# Shaping a nanobody against an ArsR family regulator

The target is an ArsR family DNA-binding transcriptional regulator from Alphaproteobacteria: MAERLSCETANLQARIDEASAFLKKLSNPDRLLICCALCDGERSVRELEDLLGIRQPGLSQQLAELREAGLVSARKAGKQVFYQLADPRVSRFISTMHDLFCS

The starting binder is a nanobody: QWQLVESGGGLVQAGGSLRLSCTASGFTDGDYDTGWYRQTAGNEREWVAFIIPKFLAKYADSVKGRFTISRDNAKNTVYLQMNSLKPEDTAVYYCAAFLKHKGRLSWGQGTPVTVSS

Backbone model:
Amino acid sequence: MAERLSCETANLQARIDEASAFLKKLSNPDRLLICCALCDGERSVRELEDLLGIRQPGLSQQLAELREAGLVSARKAGKQVFYQLADPRVSRFISTMHDLFCS
Amino acid sequence: QWQLVESGGGLVQAGGSLRLSCTASGFTDGDYDTGWYRQTAGNEREWVAFIIPKFLAKYADSVKGRFTISRDNAKNTVYLQMNSLKPEDTAVYYCAAFLKHKGRLSWGQGTPVTVSS
């Protein structure tokens, strides 16, 4: 045990660090609600603004945080930008949160 | 044709309560997102509250702690419970619904709410 971690222990630590980073991004209420709104499919930036009432530039800043973290992705369609969940763990996390807080 | 019908508006004194209802026809549960906007004369419609998928609700800062949105899926009805009403809550309240991939909100005809001081 001269090294800090064995191969299995080092793999476990990397998984904990990944989970912690994931949770930190979703701890913001606006980012969490954006992800909830995307659980049923993609939405345009305009749709998200209309649904959530988040004023610009705050909505764009939160979408940028989520995109840079790999939790959402964007596609352009003409003048509109559409967002969708990009990490399958997000919808599972939201489902679990729903079960914990909305029962 | 799809319709949203609001009810429950009226005149109430400051500090009072009202419960607005919005019944949807032609929609099925899970086909739309729904919530409330309000409008004073000469102004754009103001976002008030929406139900986000998985039963989460979001509120405008001006109504947090006073208004509660809820949904009865069996009746295709969304409610806005408005407590501790203030004169600045005076507006026409519109039920709004967002069909996915349509790119626009659908509106009811509005129900007026007047809060007197």

Residues are numbered sequentially along each chain, not by an antibody scheme. The site is mostly helical, with a hydrophobic patch of target L33, C36, A37, L51 and L52 alongside charged D40, R43, E47 and D50. The binder covers the patch mainly with CDR2, while its framework residues Y37 and W47 hydrogen-bond to the target backbone. All structures and outcomes here are computed predictions, untested by experiment.

## CDR3 beside target L51

The first replacement is F98->L, at a binder phenylalanine that rests against target E47 and L51. Carrying it, the nanobody is predicted to be a far stronger binder than the starting design. L98 keeps both neighbors and reaches target D50, while binder K54 shifts toward target C39 and I94, and some framework hydrogen bonds disappear. The smaller side chain may let the whole binder settle differently. This mutant becomes the current lead.

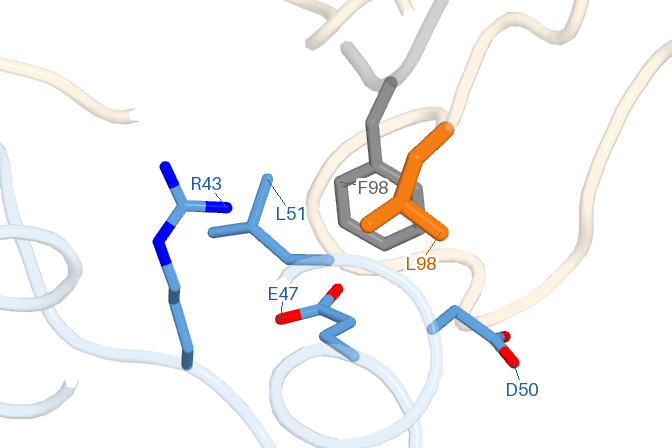
F98->L, with the old side chain in gray, the new one in orange, and target R43, E47, D50 and L51 in blue. In every panel, a dashed line is a polar contact in that particular model; only those that persist from model to model count as bonds in the text.

## CDR2 around target C36

I51->M/F55->N alters binder residues that only graze target L51 and H98, respectively. The pair is predicted to be binding-neutral and is not kept. The new side chains make equally faint contact, which probably explains the indifference.

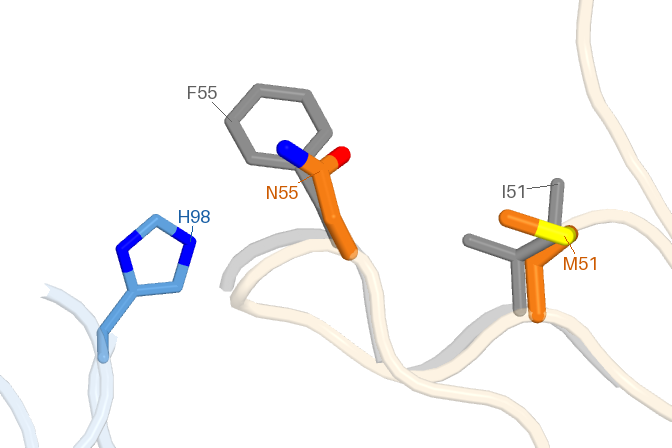
I51->M/F55->N near target H98.

Next comes I52->F/P53->L. Binder I52 nestles among target L33, C36, A37, L51 and L52, and P53 meets target A37 and D40. The computed outcome for binding is a decline. F52 loses target C36 and A37, and L53 touches only C36. The bulkier pair may fit the patch less well, though neither replacement can be blamed alone.

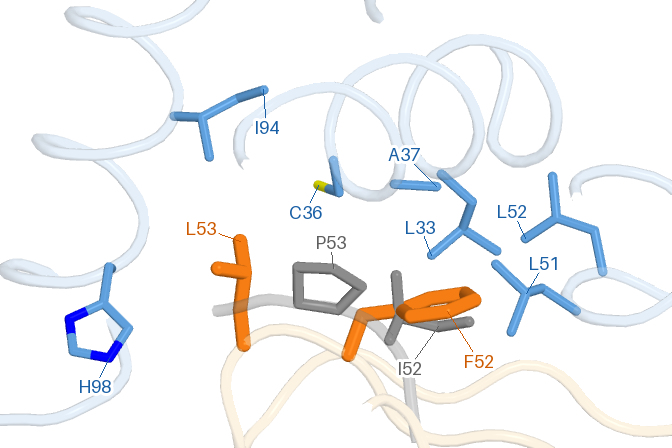
I52->F/P53->L with target L33, C36, A37, L51 and L52.

P53->A/K100->I removes the same proline, plus a binder lysine that forms a salt bridge with target D40 but sits near positive R43. Relative to the current lead, modelled binding is essentially unchanged, so the lead stays. A53 touches target C36, and I100 has no lasting contact. Losing an attraction and a repulsion together may roughly cancel out.

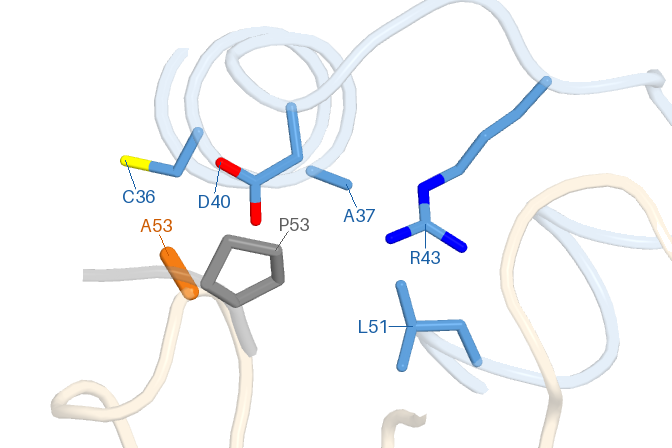
P53->A with target C36, A37, D40 and R43.

P53->N/F55->W again replaces the proline beside target A37 and D40, along with the phenylalanine that skims target H98. This mutant is expected to be a stronger binder than the current lead, and it takes over. N53 hydrogen-bonds to target R43 and the backbone of C36 while still touching D40. W55 lies against target C36 and H98, and the framework hydrogen bonds return. New polar bonds and a broader ring could both contribute.

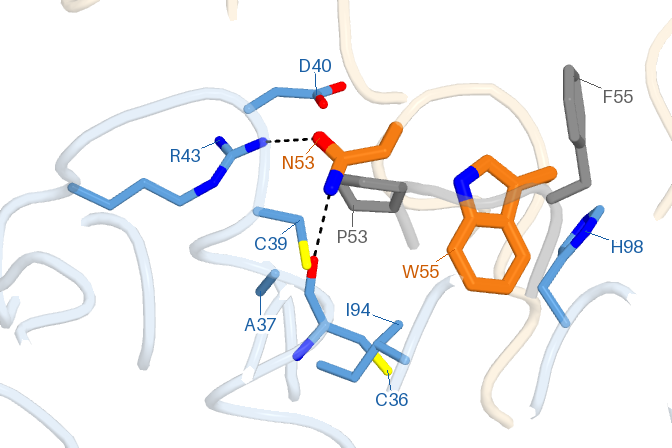
P53->N/F55->W among target C36, D40, R43 and H98.

L56->Y swaps a binder leucine lying on target L33 and C36. It is a predicted loss for binding. The tyrosine keeps both partners, but binder N53 lets go of target D40 and R43. That knock-on change may play a part, though it does not establish the cause.

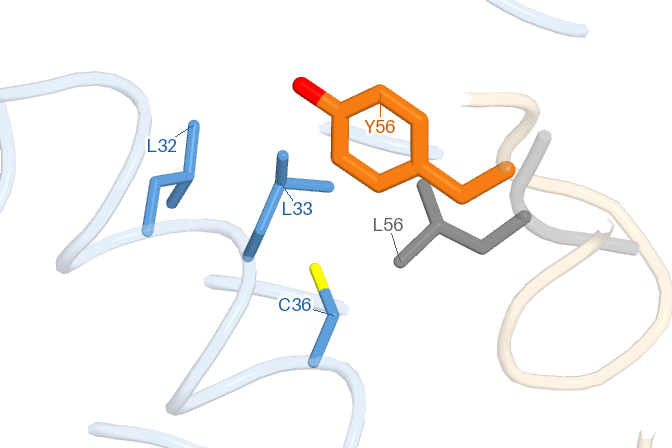
L56->Y beside target L32, L33 and C36.

## CDR3 near target E47

In the current lead, L98 touches target E47 and L51, and the backbone of G103 hydrogen-bonds to E47. With L98->H/G103->A, the modelled outcome is a decline in binding. The histidine retains the leucine's neighbors, whereas A103 loses the hydrogen bond and merely brushes target Q80. Either that loss or greater polarity beside target L51 could be responsible.

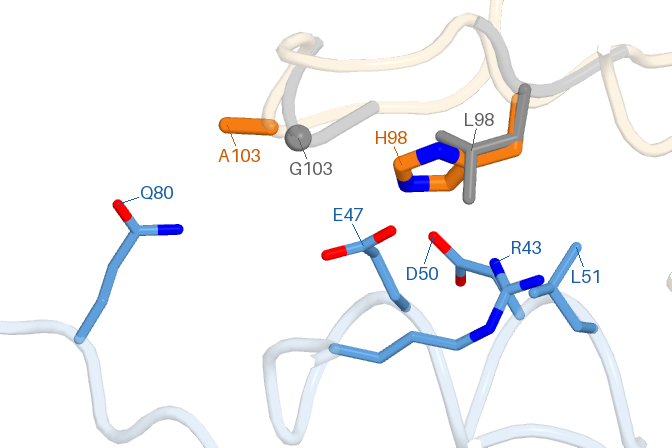
L98->H/G103->A with target E47, D50, L51 and Q80.

L99->I changes a binder residue with no persistent target contact. Predicted binding is about the same as for the current lead, and the replacement is dropped. Binder W55 picks up target I94, but I99 itself stays disengaged, so its different branching probably matters little.

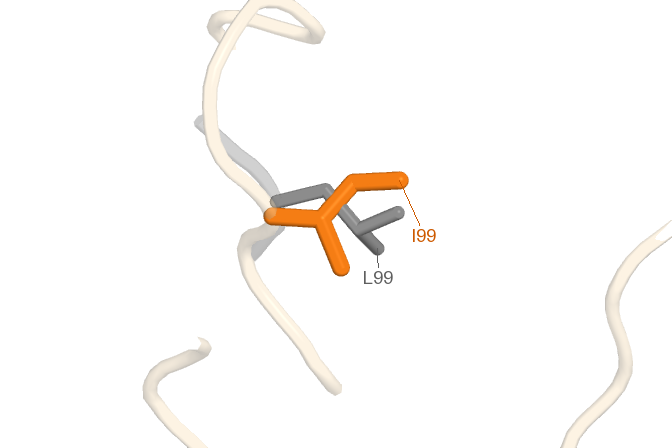
L99->I, with no target residue close enough to draw.

## CDR2 across the hydrophobic patch

I52->S/L105->D replaces a binder isoleucine touching target A37, L51 and L52, and a leucine resting on target D50. The mutant is predicted to be a far weaker binder than the current lead. S52 reaches only target L51, D105 makes no stable contact, and the framework loses some bonds to the target backbone. Serine probably leaves the patch poorly covered, and aspartate may be repelled by target D50.

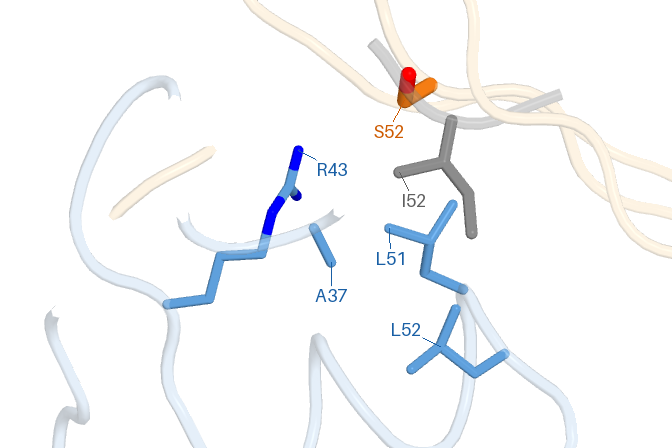
I52->S with target A37, R43, L51 and L52.

F50->P/I52->P puts proline in place of that isoleucine and of a binder phenylalanine that leans on target L51. This is a large computed loss for binding. No reliable bound arrangement emerges, so there are no new contacts to interpret. Prolines restrict the backbone and cannot donate backbone hydrogen bonds, so they may distort CDR2 as well as shrinking its hydrophobic face.

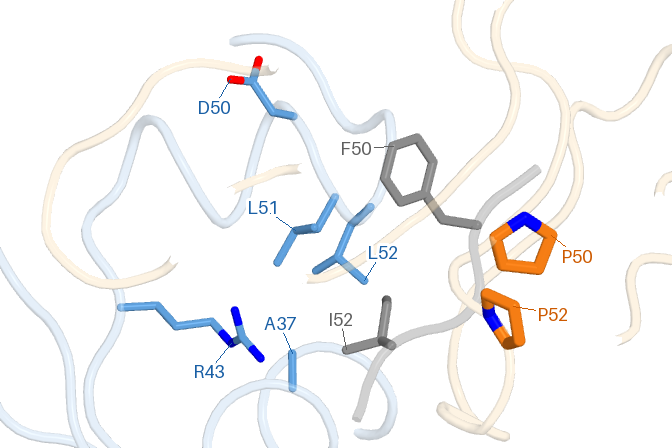
F50->P/I52->P laid onto the earlier design's pose, with target A37, D50, L51 and L52.

Another mutant carries N53->S/A57->S/R104->G. Of the old residues, only N53 steadily engages the target, at C36, D40 and R43. The predicted outcome is a decline in binding. S53 makes only glancing contact with target C36, and the other new residues remain uninvolved. The likeliest explanation is that serine is too short to reproduce asparagine's hydrogen bonds, although the accompanying replacements could act indirectly.

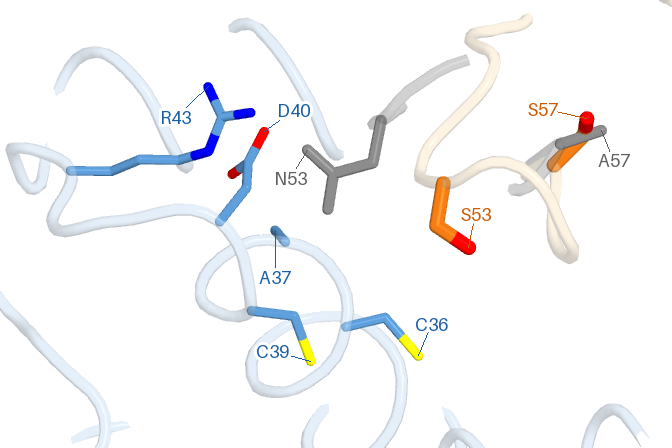
N53->S/A57->S with target C36, A37, D40 and R43.

L56->W revisits the binder leucine on target L33 and C36. Computed binding is about level with the current lead, which is retained. W56 keeps those contacts and adds target M97, while binder N53 parts from target D40 and R43, just as it did with tyrosine. Neither ring bulk nor that disruption alone can therefore explain the tyrosine result. Tryptophan's extra packing may compensate for what is lost.

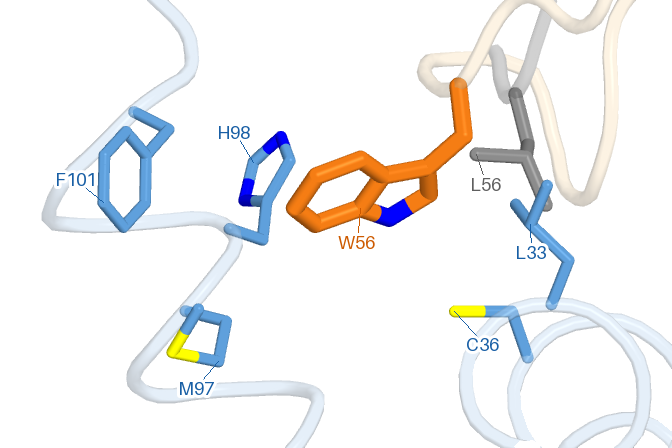
L56->W beside target L33, C36, M97 and H98.

In A57->L/K58->N/K102->L, the only old residue in regular contact is K58, which touches target L33 and L52 and hydrogen-bonds to the L52 backbone. The mutant is predicted to be a stronger binder, and it becomes the current lead. N58 preserves the hydrogen bond and the contact with target L33, neither new leucine engages, and binder W55 reaches target I94. These small shifts do not clearly explain the gain.

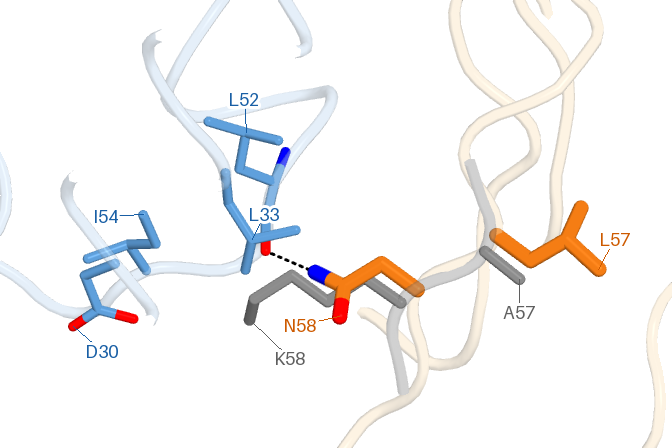
A57->L/K58->N with target D30, L33, L52 and I54.

## Polar contacts around the patch

D33->I/L98->H/G103->H spans CDR1 and CDR3. Binder D33 forms a salt bridge with target R43 and touches L51, binder L98 meets target E47 and L51, and G103 now just skims target R46 and E47. The combination is a large predicted loss for binding, and the binder cannot be placed with confidence. Removing the salt bridge is a plausible cause, but the histidines may also fit poorly.

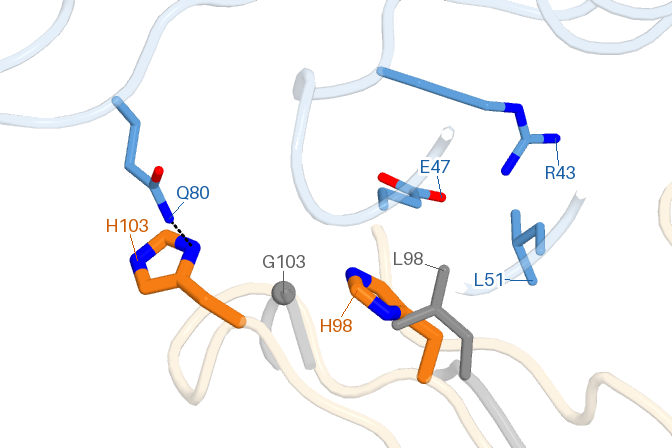
L98->H/G103->H with target R43, E47, L51 and Q80.

F50->V/N53->R/N58->M changes the binder's ring on target L51 and a pair of asparagines. N53 hydrogen-bonds to target R43 and the backbone of C36 and A37, and N58 to the backbone of target L52. The modelled outcome is a steep decline in binding, with no dependable complex to inspect. Arginine may be repelled by target R43, valine offers less packing surface, and methionine lacks asparagine's hydrogen-bonding amide.

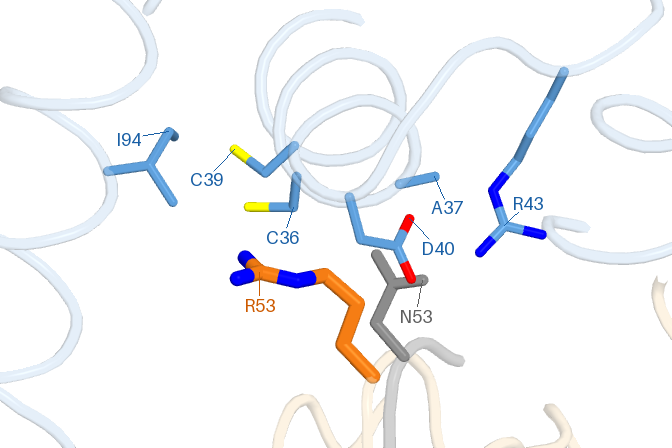
N53->R with target C36, A37, D40 and R43.

N58->W/L105->H replaces the binder asparagine at target L33 and L52, and the leucine on target D50. Relative to the current lead, predicted binding is severely impaired. W58 touches target L33 but loses the backbone hydrogen bond, and binder L98 slips off target E47. H105 does gain a hydrogen bond to target D50, but that apparently fails to offset the changes in fit.

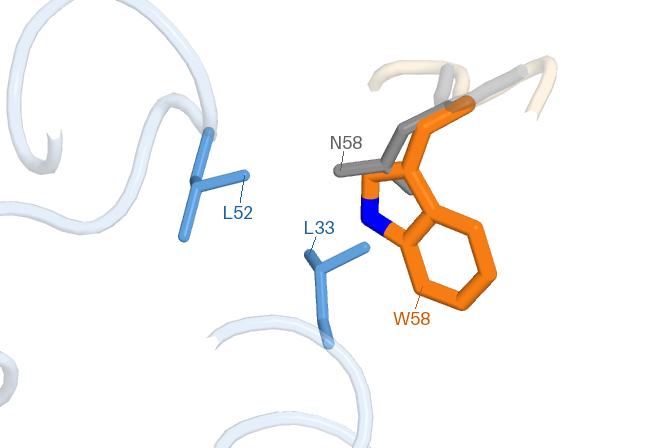
N58->W beside target L33 and L52.

D33->Y/F50->Y/G103->Y puts tyrosine at the binder's salt bridge to target R43, its ring on target L51, and its glycine near target R46 and E47. The mutant is expected to be a far weaker binder than the current lead. Its position on the target is uncertain, so lost charge pairing and crowding are only possible explanations.

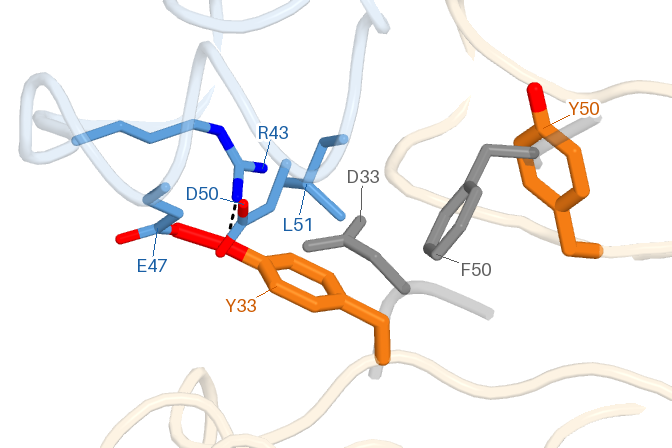
D33->Y/F50->Y with target R43, E47, D50 and L51.

## The whole interface

The best design overall carries F98->L/P53->N/F55->W/A57->L/K58->N/K102->L. It is predicted to bind far better than the starting nanobody, with a confidently modelled interface.

Its sequence is: QWQLVESGGGLVQAGGSLRLSCTASGFTDGDYDTGWYRQTAGNEREWVAFIINKWLLNYADSVKGRFTISRDNAKNTVYLQMNSLKPEDTAVYYCAALLKHLGRLSWGQGTPVTVSS

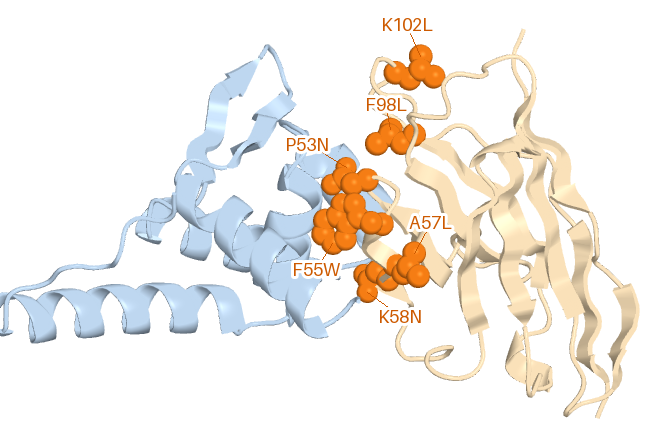
The final complex, with the target in pale blue, the binder in pale orange, and side chains that differ from the start as orange spheres.

The predictions favor well-fitted hydrophobic cover for the target's patch, supplied by binder W47, F50, I52 and L56, with W55 extending to target I94 and H98. Leucine in place of phenylalanine at binder position 98 is the only gain traced to a single replacement. Position 56 tolerates tryptophan but fares worse with tyrosine.

Around that cover, the predictions favor compact polar side chains on the binder: aspartate at 33 for target R43, asparagine at 53 for R43 and the nearby backbone, and asparagine at 58 for the backbone of target L52. Binder Y37 and W47 add hydrogen bonds to the target backbone, and L105 rests on target D50.

Most warnings come from combined replacements, so they are less certain. In the binder, the predictions argue against prolines at 50 and 52, serine or phenylalanine at 52, serine or arginine at 53, large hydrophobic residues at 58, histidine at 98, and aspartate or histidine at 105. Every mutant that gives up D33, F50 or G103 is also predicted to bind less well.